# Mutating a nanobody against peptidase S24

The target is peptidase S24 from Sphingomonas.

Target sequence, possibly a single domain: MGIFHRFRVPAPVSPADARSRLDDLASRDKDASLASLSRMLRRRDGYLATFVRDGAPERLERKDRDLLAAYFRVDPFEFGEARDADAAA

Starting nanobody, numbered sequentially along the chain: EVQLQASGGGLVQAGGSLRLSCAASRSIDDILGMGWYRQAPGKQRELVASIMINGFTKYPDSVKGRFAISRDNAENTVYLQMNSLKPEDTAVYYCNTIVSSGLQFWGQGTQVTVSS

Computed backbone of the complex, before any changes:
């Protein structure tokens, strides 16, 4: 599958789909875990596990979403609408 | 308007080394990651190495231990050190940069040819 040039996601996926997508991508990546990716975001180790399992936060902050998307080379909309889309500064 | 320029390719004997570099024609704001990809004739383009803004790196098994991606903080230049080259590494190598908006910038490729 072409990662960066082959797909376009016209709208952000639902919060539930975003959590499922992250969980799937992380589980397939032998170099990362939800804990290590949380550290990549400069968050505590359980941050992404809480997002995936408990839906907290419901939506990722823009900076977190965009860094995860860059790591996995996917469109940021695969991780949903950013929590602070209007306040992303 | 931003152009990435990959360079450093060439012809090398198996077992040899090459160092690729990638520079942008102008400053790129909000860089989140940089990477190198390669594509051989008749094959799909594949990731060779990536480095995140925080230093986190990723390599496929085919190059792990032989290739090293690095970044020059002062010039925002990304490098790919390729050691112990094999004929299977023959391909056009591309660099890219990903920014916070989700946009990706791609460079022109540089040919790497490894003779047996």
């Amino acid at each position: 599958m072409g990662i960066f040039h082959r797909f376009r996601v016209p709208a952000p996926v639902s919060p539930a789909d975003a959590r499922s997508r992250l969980d799937d991508l992380a589980s397939r990546d032998k170099d990362a875990s939800l804990a290590s990716l949380s550290r990549m975001l400069r968050r505590r180790d359980g941050y992404l596990a809480t997002f995936v399992r408990d839906g907290a936060p419901e939506r990722l902050e823009r900076k977190d979403r965009d860094l995860l998307a860059a790591y996995f080379r996917v469109d940021p909309f695969e991780f949903g609408e950013a929590r602070d889309a209007d306040a992303a500064a | 308007e931003v152009q990435l320029q990959a360079s450093g390719g060439g012809l090398v004997q198996a077992g040899g080394s090459l160092r690729l570099s990638c520079a942008a024609s102008r400053s790129i704001d909000d860089i989140l990651g940089m990477g190198w990809y390669r594509q051989a004739p008749g094959k799909q383009r594949e990731l060779v190495a990536s480095i995140m803004i925080n230093g986190f790196t990723k390599y496929p098994d085919s190059v792990k231990g032989r290739f090293a991606i690095s970044r020059d903080n002062a010039e925002n230049t990304v490098y790919l050190q390729m050691n112990s080259l094999k004929p299977e590494d023959t391909a056009v190598y591309y660099c890219n940069t990903i920014v916070s908006s989700g946009l990706q910038f791609w460079g022109q490729g540089t040919q790497v040819t490894v003779s047996s």

All structures and binding effects described here are predictions, not measurements.

## CDR1 and CDR3

What does M34->D do in the binder's CDR1, where methionine only grazes target R73?

Result: The variant is more likely to bind, by the model, and becomes the running best. D34 forms a backbone hydrogen bond with target R73, binder L47 packs against that arginine, and binder S101 gains a backbone hydrogen bond with target D66. These gains, perhaps helped by a negative charge near the arginine, seem to outweigh two losses: binder N54's hydrogen bond to target M40 and binder K64's salt bridge to target D31.

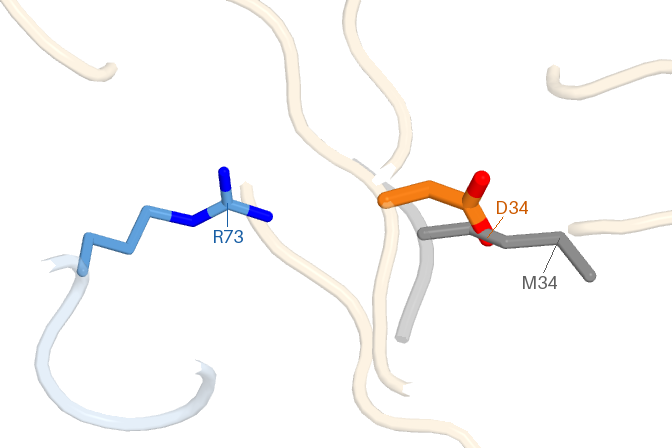
M34->D beside target R73, with the old side chain gray, the new one orange and target residues blue. Only one of the repeated predictions is pictured each time, with dashes for its possible hydrogen bonds; the discussion ignores those that don't recur across predictions.

Binder I98, in CDR3, rests against target A70 and R73. How does I98->S fare?

Result: It scores far below the running best. Serine keeps only the contact with target A70, and the contacts of binder L47 and S101 disappear. A small polar side chain probably cannot replace isoleucine's nonpolar bulk.

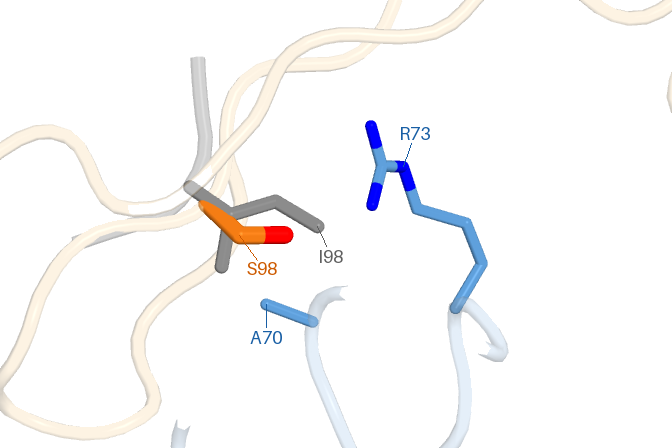
I98->S with target A70 and R73.

What about S101->G, at the CDR3 serine that makes a backbone hydrogen bond with target D66?

Result: This variant scores above the running best and replaces it. Glycine keeps the bond, so the hydroxyl appears dispensable. The unchanged contacts do not explain the gain, though glycine may let the loop bend more easily.

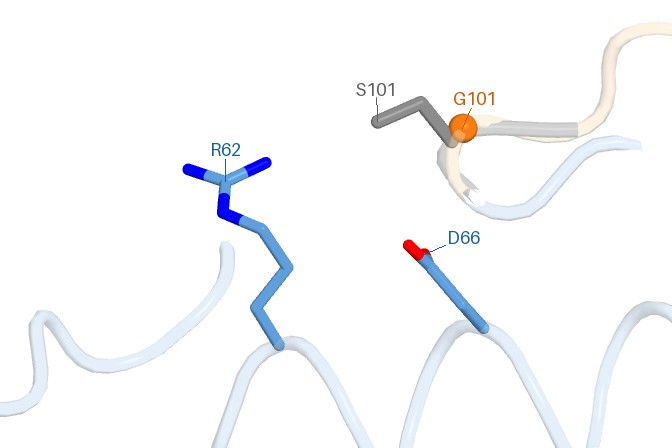
S101->G with target R62 and D66.

## CDR2 and other parts of the binding face

In CDR2, binder K58 forms a salt bridge with target D29 and lies against target Y71. What follows from K58->H?

Result: By the model, binding is far less likely. Histidine touches target D31 and Y71 but loses the salt bridge, probably because it is shorter and mostly uncharged. Nearby CDR2 residues gain contacts with target M40 and R42, while binder L32, L47 and G101 each lose a contact.

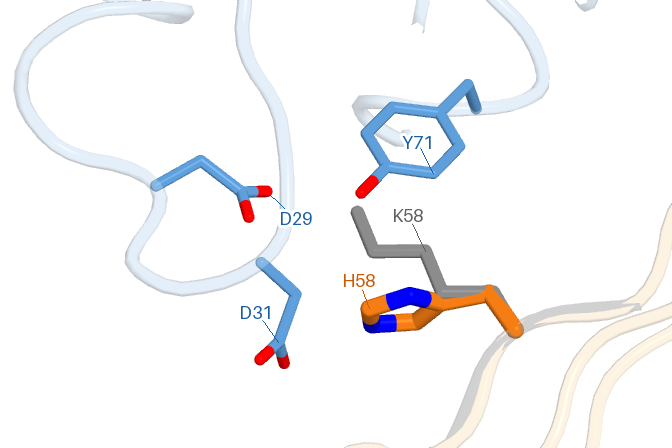
K58->H with target D29, D31 and Y71, the old binder laid onto the new pose.

Does F105->Y matter, at a CDR3 position with no lasting target contact?

Result: The variant scores about level with the running best and is not kept. Tyrosine packs against target F4, but this aromatic contact seems to add little.

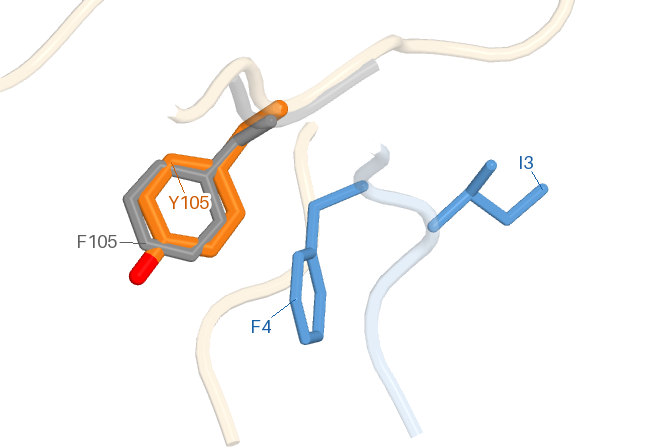
F105->Y with target I3 and F4.

Binder F56, in CDR2, leans on target Y71. What happens with F56->I?

Result: The model finds the variant more likely to bind, making it the running best. Isoleucine packs against target M40 instead. Its branched aliphatic chain may fit the flexible methionine better than the ring fits the tyrosine.

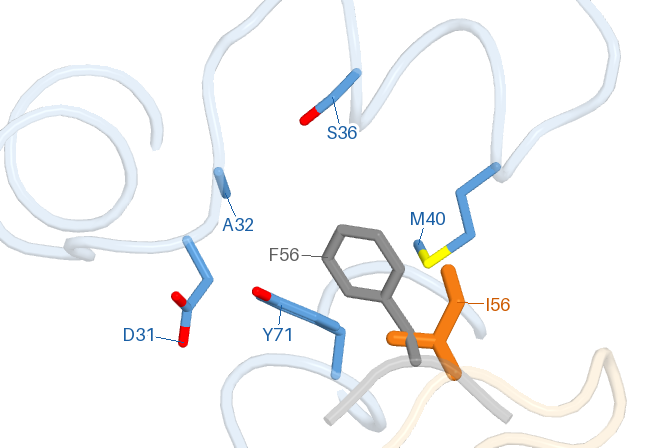
F56->I with target D31, A32, S36, M40 and Y71.

How does G35->E fare in CDR1, where glycine has only a faint contact with target R73?

Result: It falls far below the running best. Glutamate still hardly touches the arginine, and the binder shifts. Binder S100 gains a hydrogen bond to target D66, but binder L47 and K58 lose packing, and binder D61 loses its salt bridge to target K30. There may be no room for the side chain.

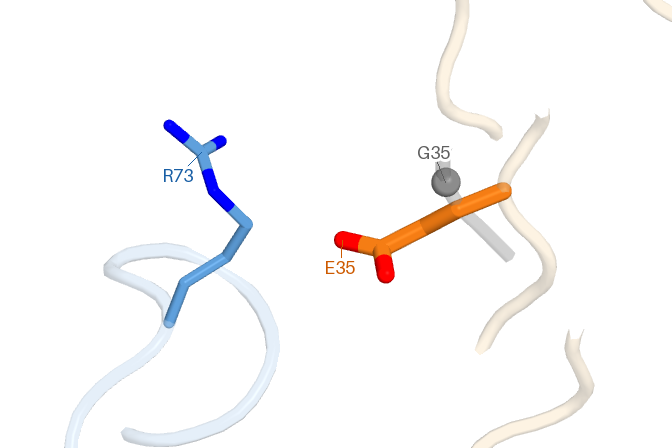
G35->E with target R73.

What if K58->N puts an amide in place of the binder lysine that contacts target D29 and Y71?

Result: This variant is far less likely to bind, by the model. Asparagine packs against target Y71 and hydrogen-bonds to it, but the salt bridge is gone. Histidine loses the same bridge, suggesting that lysine's charge and reach are what count.

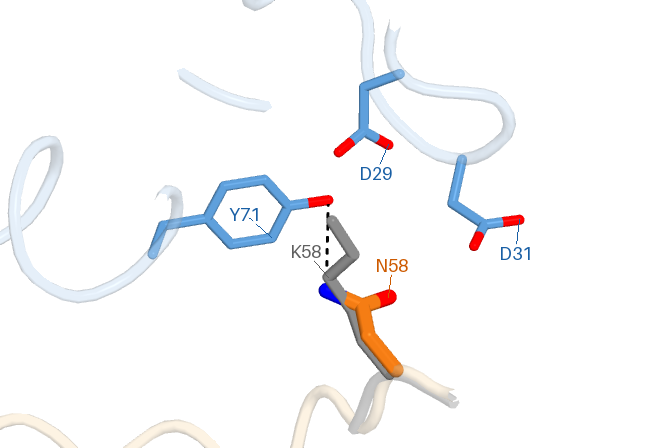
K58->N with target D29, D31 and Y71.

Binder N96, at the base of CDR3, hydrogen-bonds to target R73. What does N96->E do?

Result: It scores below the running best, even though glutamate forms a salt bridge with target R73 and binder L103 now meets target F4. Stripping water from the new charge may cost more than the pairing returns.

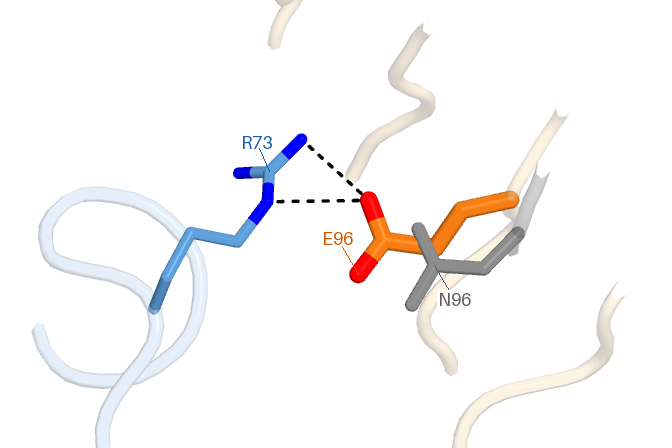
N96->E with target R73.

And N54->G, at a CDR2 asparagine that now only brushes target M40?

Result: The modelled likelihood of binding is about the same, so asparagine stays. Glycine makes no steady contact, while binder M52 picks up target M40. The side chain at position 54 appears to contribute little.

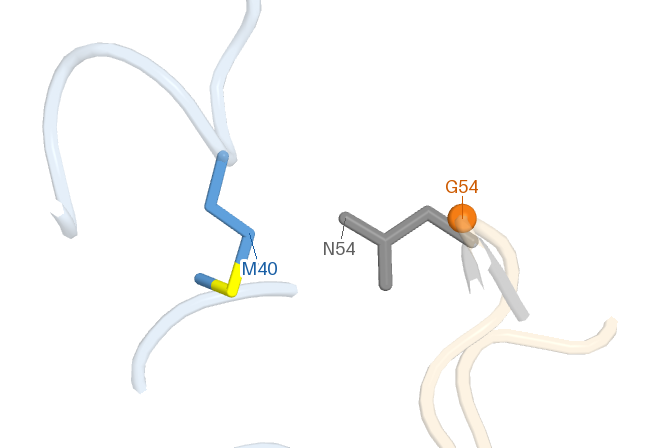
N54->G with target M40.

## Along CDR3

What comes of N96->G, at the binder asparagine that hydrogen-bonds to target R73?

Result: The variant scores far below the running best. The model cannot place it reliably, so there are no new contacts to interpret. Together with the glutamate variant, this suggests that a neutral polar side chain suits the position.

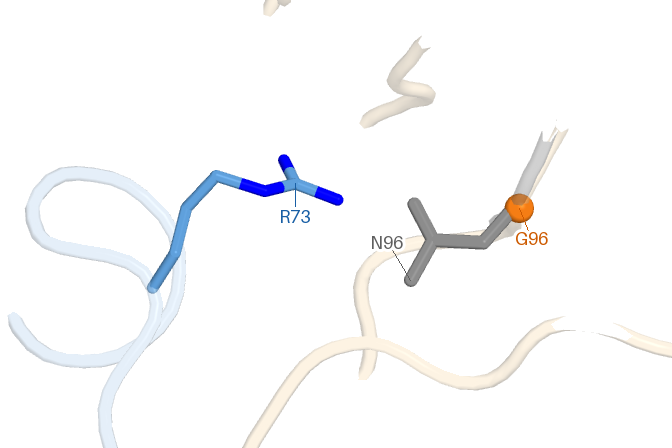
N96->G with target R73, the variant laid onto the earlier design's pose.

Binder G102 lightly touches target P76. How does the model respond to G102->D?

Result: It rates binding as much less likely. The pose moves, and aspartate packs against target R6 and P76, forming a salt bridge with the arginine. It also lies near target D75, so repulsion, or the loss of glycine's flexibility, may outweigh the bridge.

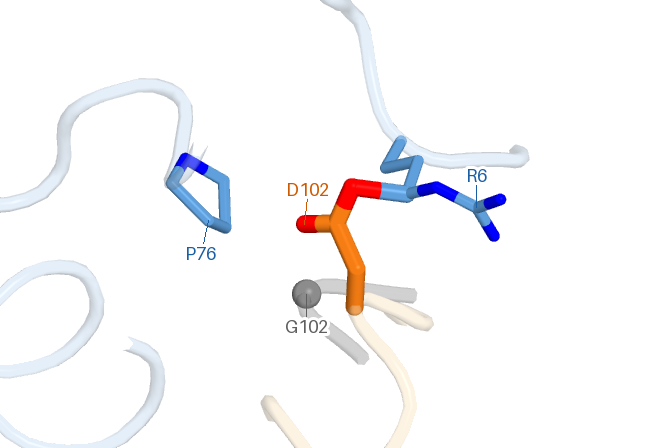
G102->D with target R6 and P76.

What does I98->E do, placing an acid where the binder's isoleucine meets target A70 and R73?

Result: The variant lands far below the running best, with no dependable binding pose. A charge is plausibly a poor substitute for nonpolar packing, even beside an arginine.

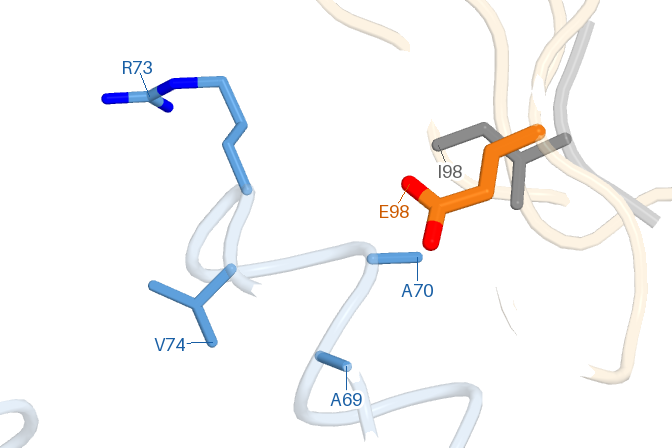
I98->E with target A69, A70, R73 and V74.

How does the shorter acid, I98->D, fare at the same contact with target A70 and R73?

Result: Binding is far less likely, by the model. In a shifted pose, aspartate touches target A70 and forms a salt bridge with target R73. Binder M52 and N54 reach target M40, and binder W106 bonds backbone to backbone with target G2. These additions apparently cannot replace the isoleucine's fit.

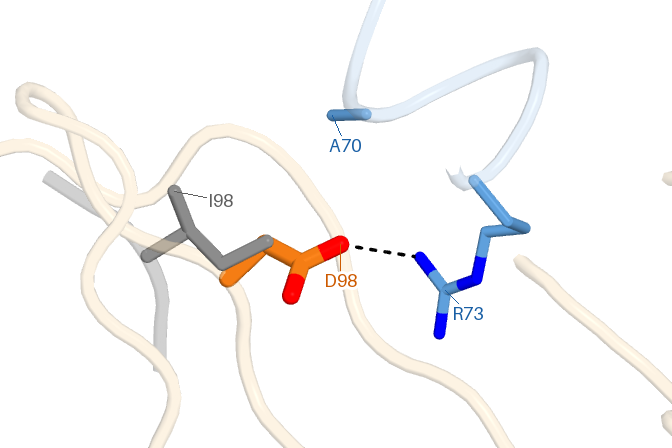
I98->D with target A70 and R73.

What about the uncharged I98->Q, again where isoleucine sits against target A70 and R73?

Result: It scores far below the running best. Glutamine touches both target residues and hydrogen-bonds to the arginine, but the binder is displaced. Every polar replacement tried here fares badly, which points to a need for isoleucine's hydrophobic, branched shape.

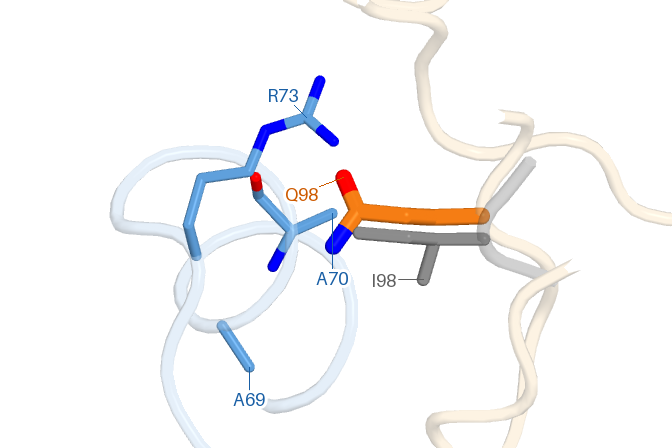
I98->Q with target A69, A70 and R73.

## Loops facing target D66, A70 and R73

In the running best, binder D34 in CDR1 makes only slight contact with target R73. What is the effect of D34->R?

Result: The model makes this variant far less likely to bind. The new arginine finds no steady partner. Repulsion from target R73 is a plausible cause, consistent with the earlier gain from aspartate.

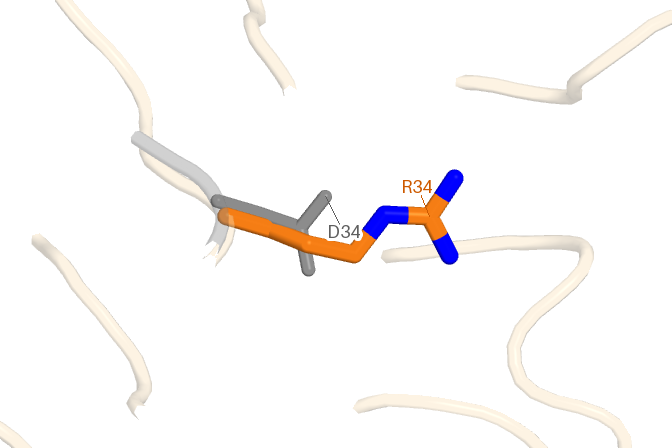
D34->R, with no target residue close enough to be drawn.

Next door, binder G33 has no stable target contact. What does G33->A bring?

Result: The variant scores above the running best and takes its place. Alanine lightly touches target A70 and R73, and binder S50 gains a hydrogen bond to that arginine. The methyl group may fill a small gap or steady CDR1.

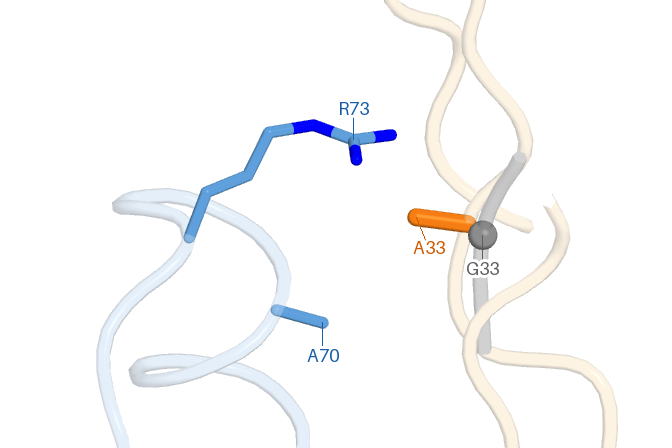
G33->A with target A70 and R73.

How does S100->D fare in CDR3, where serine skims target D66?

Result: It scores about even with the running best and is not carried forward. Aspartate also just skims target D66, so the like charges probably stay too far apart to matter.

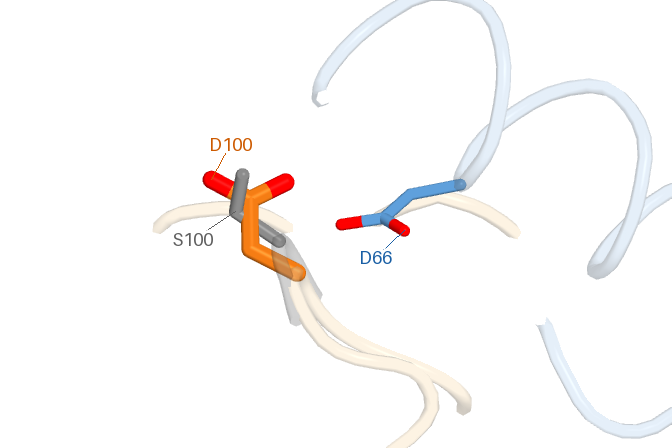
S100->D with target D66.

What happens with G35->D, at the CDR1 glycine in marginal contact with target R73?

Result: By the model, the variant is far less likely to bind. Aspartate forms a salt bridge with the arginine, which loses its hydrogen bonds with binder D34 and N96 and its packing with binder Y37. As with glutamate, an added acidic side chain seems to disrupt the surrounding fit.

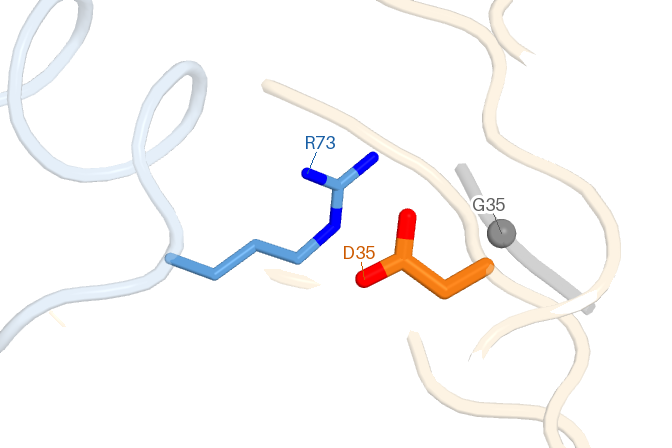
G35->D with target R73.

## The whole interface

The best design carries G33->A/M34->D/F56->I/S101->G and is far more likely to bind than the starting nanobody, by the model. Its interface is predicted with confidence.

Final sequence: EVQLQASGGGLVQAGGSLRLSCAASRSIDDILADGWYRQAPGKQRELVASIMINGITKYPDSVKGRFAISRDNAENTVYLQMNSLKPEDTAVYYCNTIVSGGLQFWGQGTQVTVSS

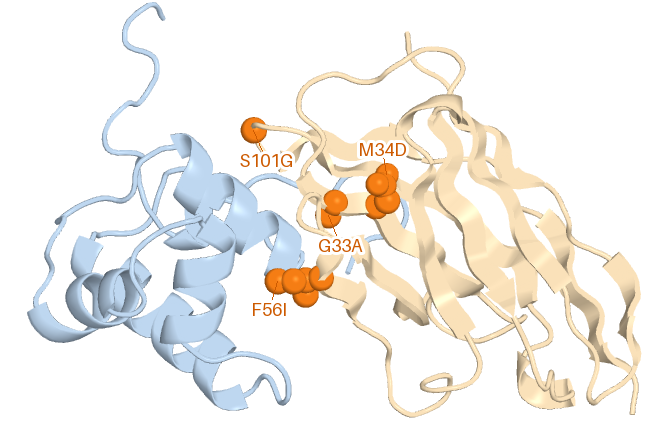
The final complex, with the target pale blue, the binder pale orange and the side chains that differ from the start as orange spheres.

The predictions favor a binder that surrounds target R73, with hydrogen bonds from binder D34 (a backbone bond), Y37, S50 and N96, and packing from binder Y37, L47 and I98. Among the residues tried, they prefer hydrophobic isoleucine at 98, a neutral amide at 96, an acid at 34, alanine at 33 and glycine at 35.

On the target's helices, they favor nonpolar side chains: binder L32 and M52, neither of them varied, cover target L67 and A70, while binder I56 meets target M40. Glycine suits binder position 101, with its backbone hydrogen bond to target D66. Binder position 58 calls for a long, positive side chain to pair with target D29, alongside the untested bridge from binder D61 to target K30.

The predictions disfavor polar residues at binder position 98, arginine at 34, acids at 35, 96 or 102, and removal of the lysine at 58 or the amide at 96. A new salt bridge is not enough here: every variant whose mutated residue forms one scores below the running best.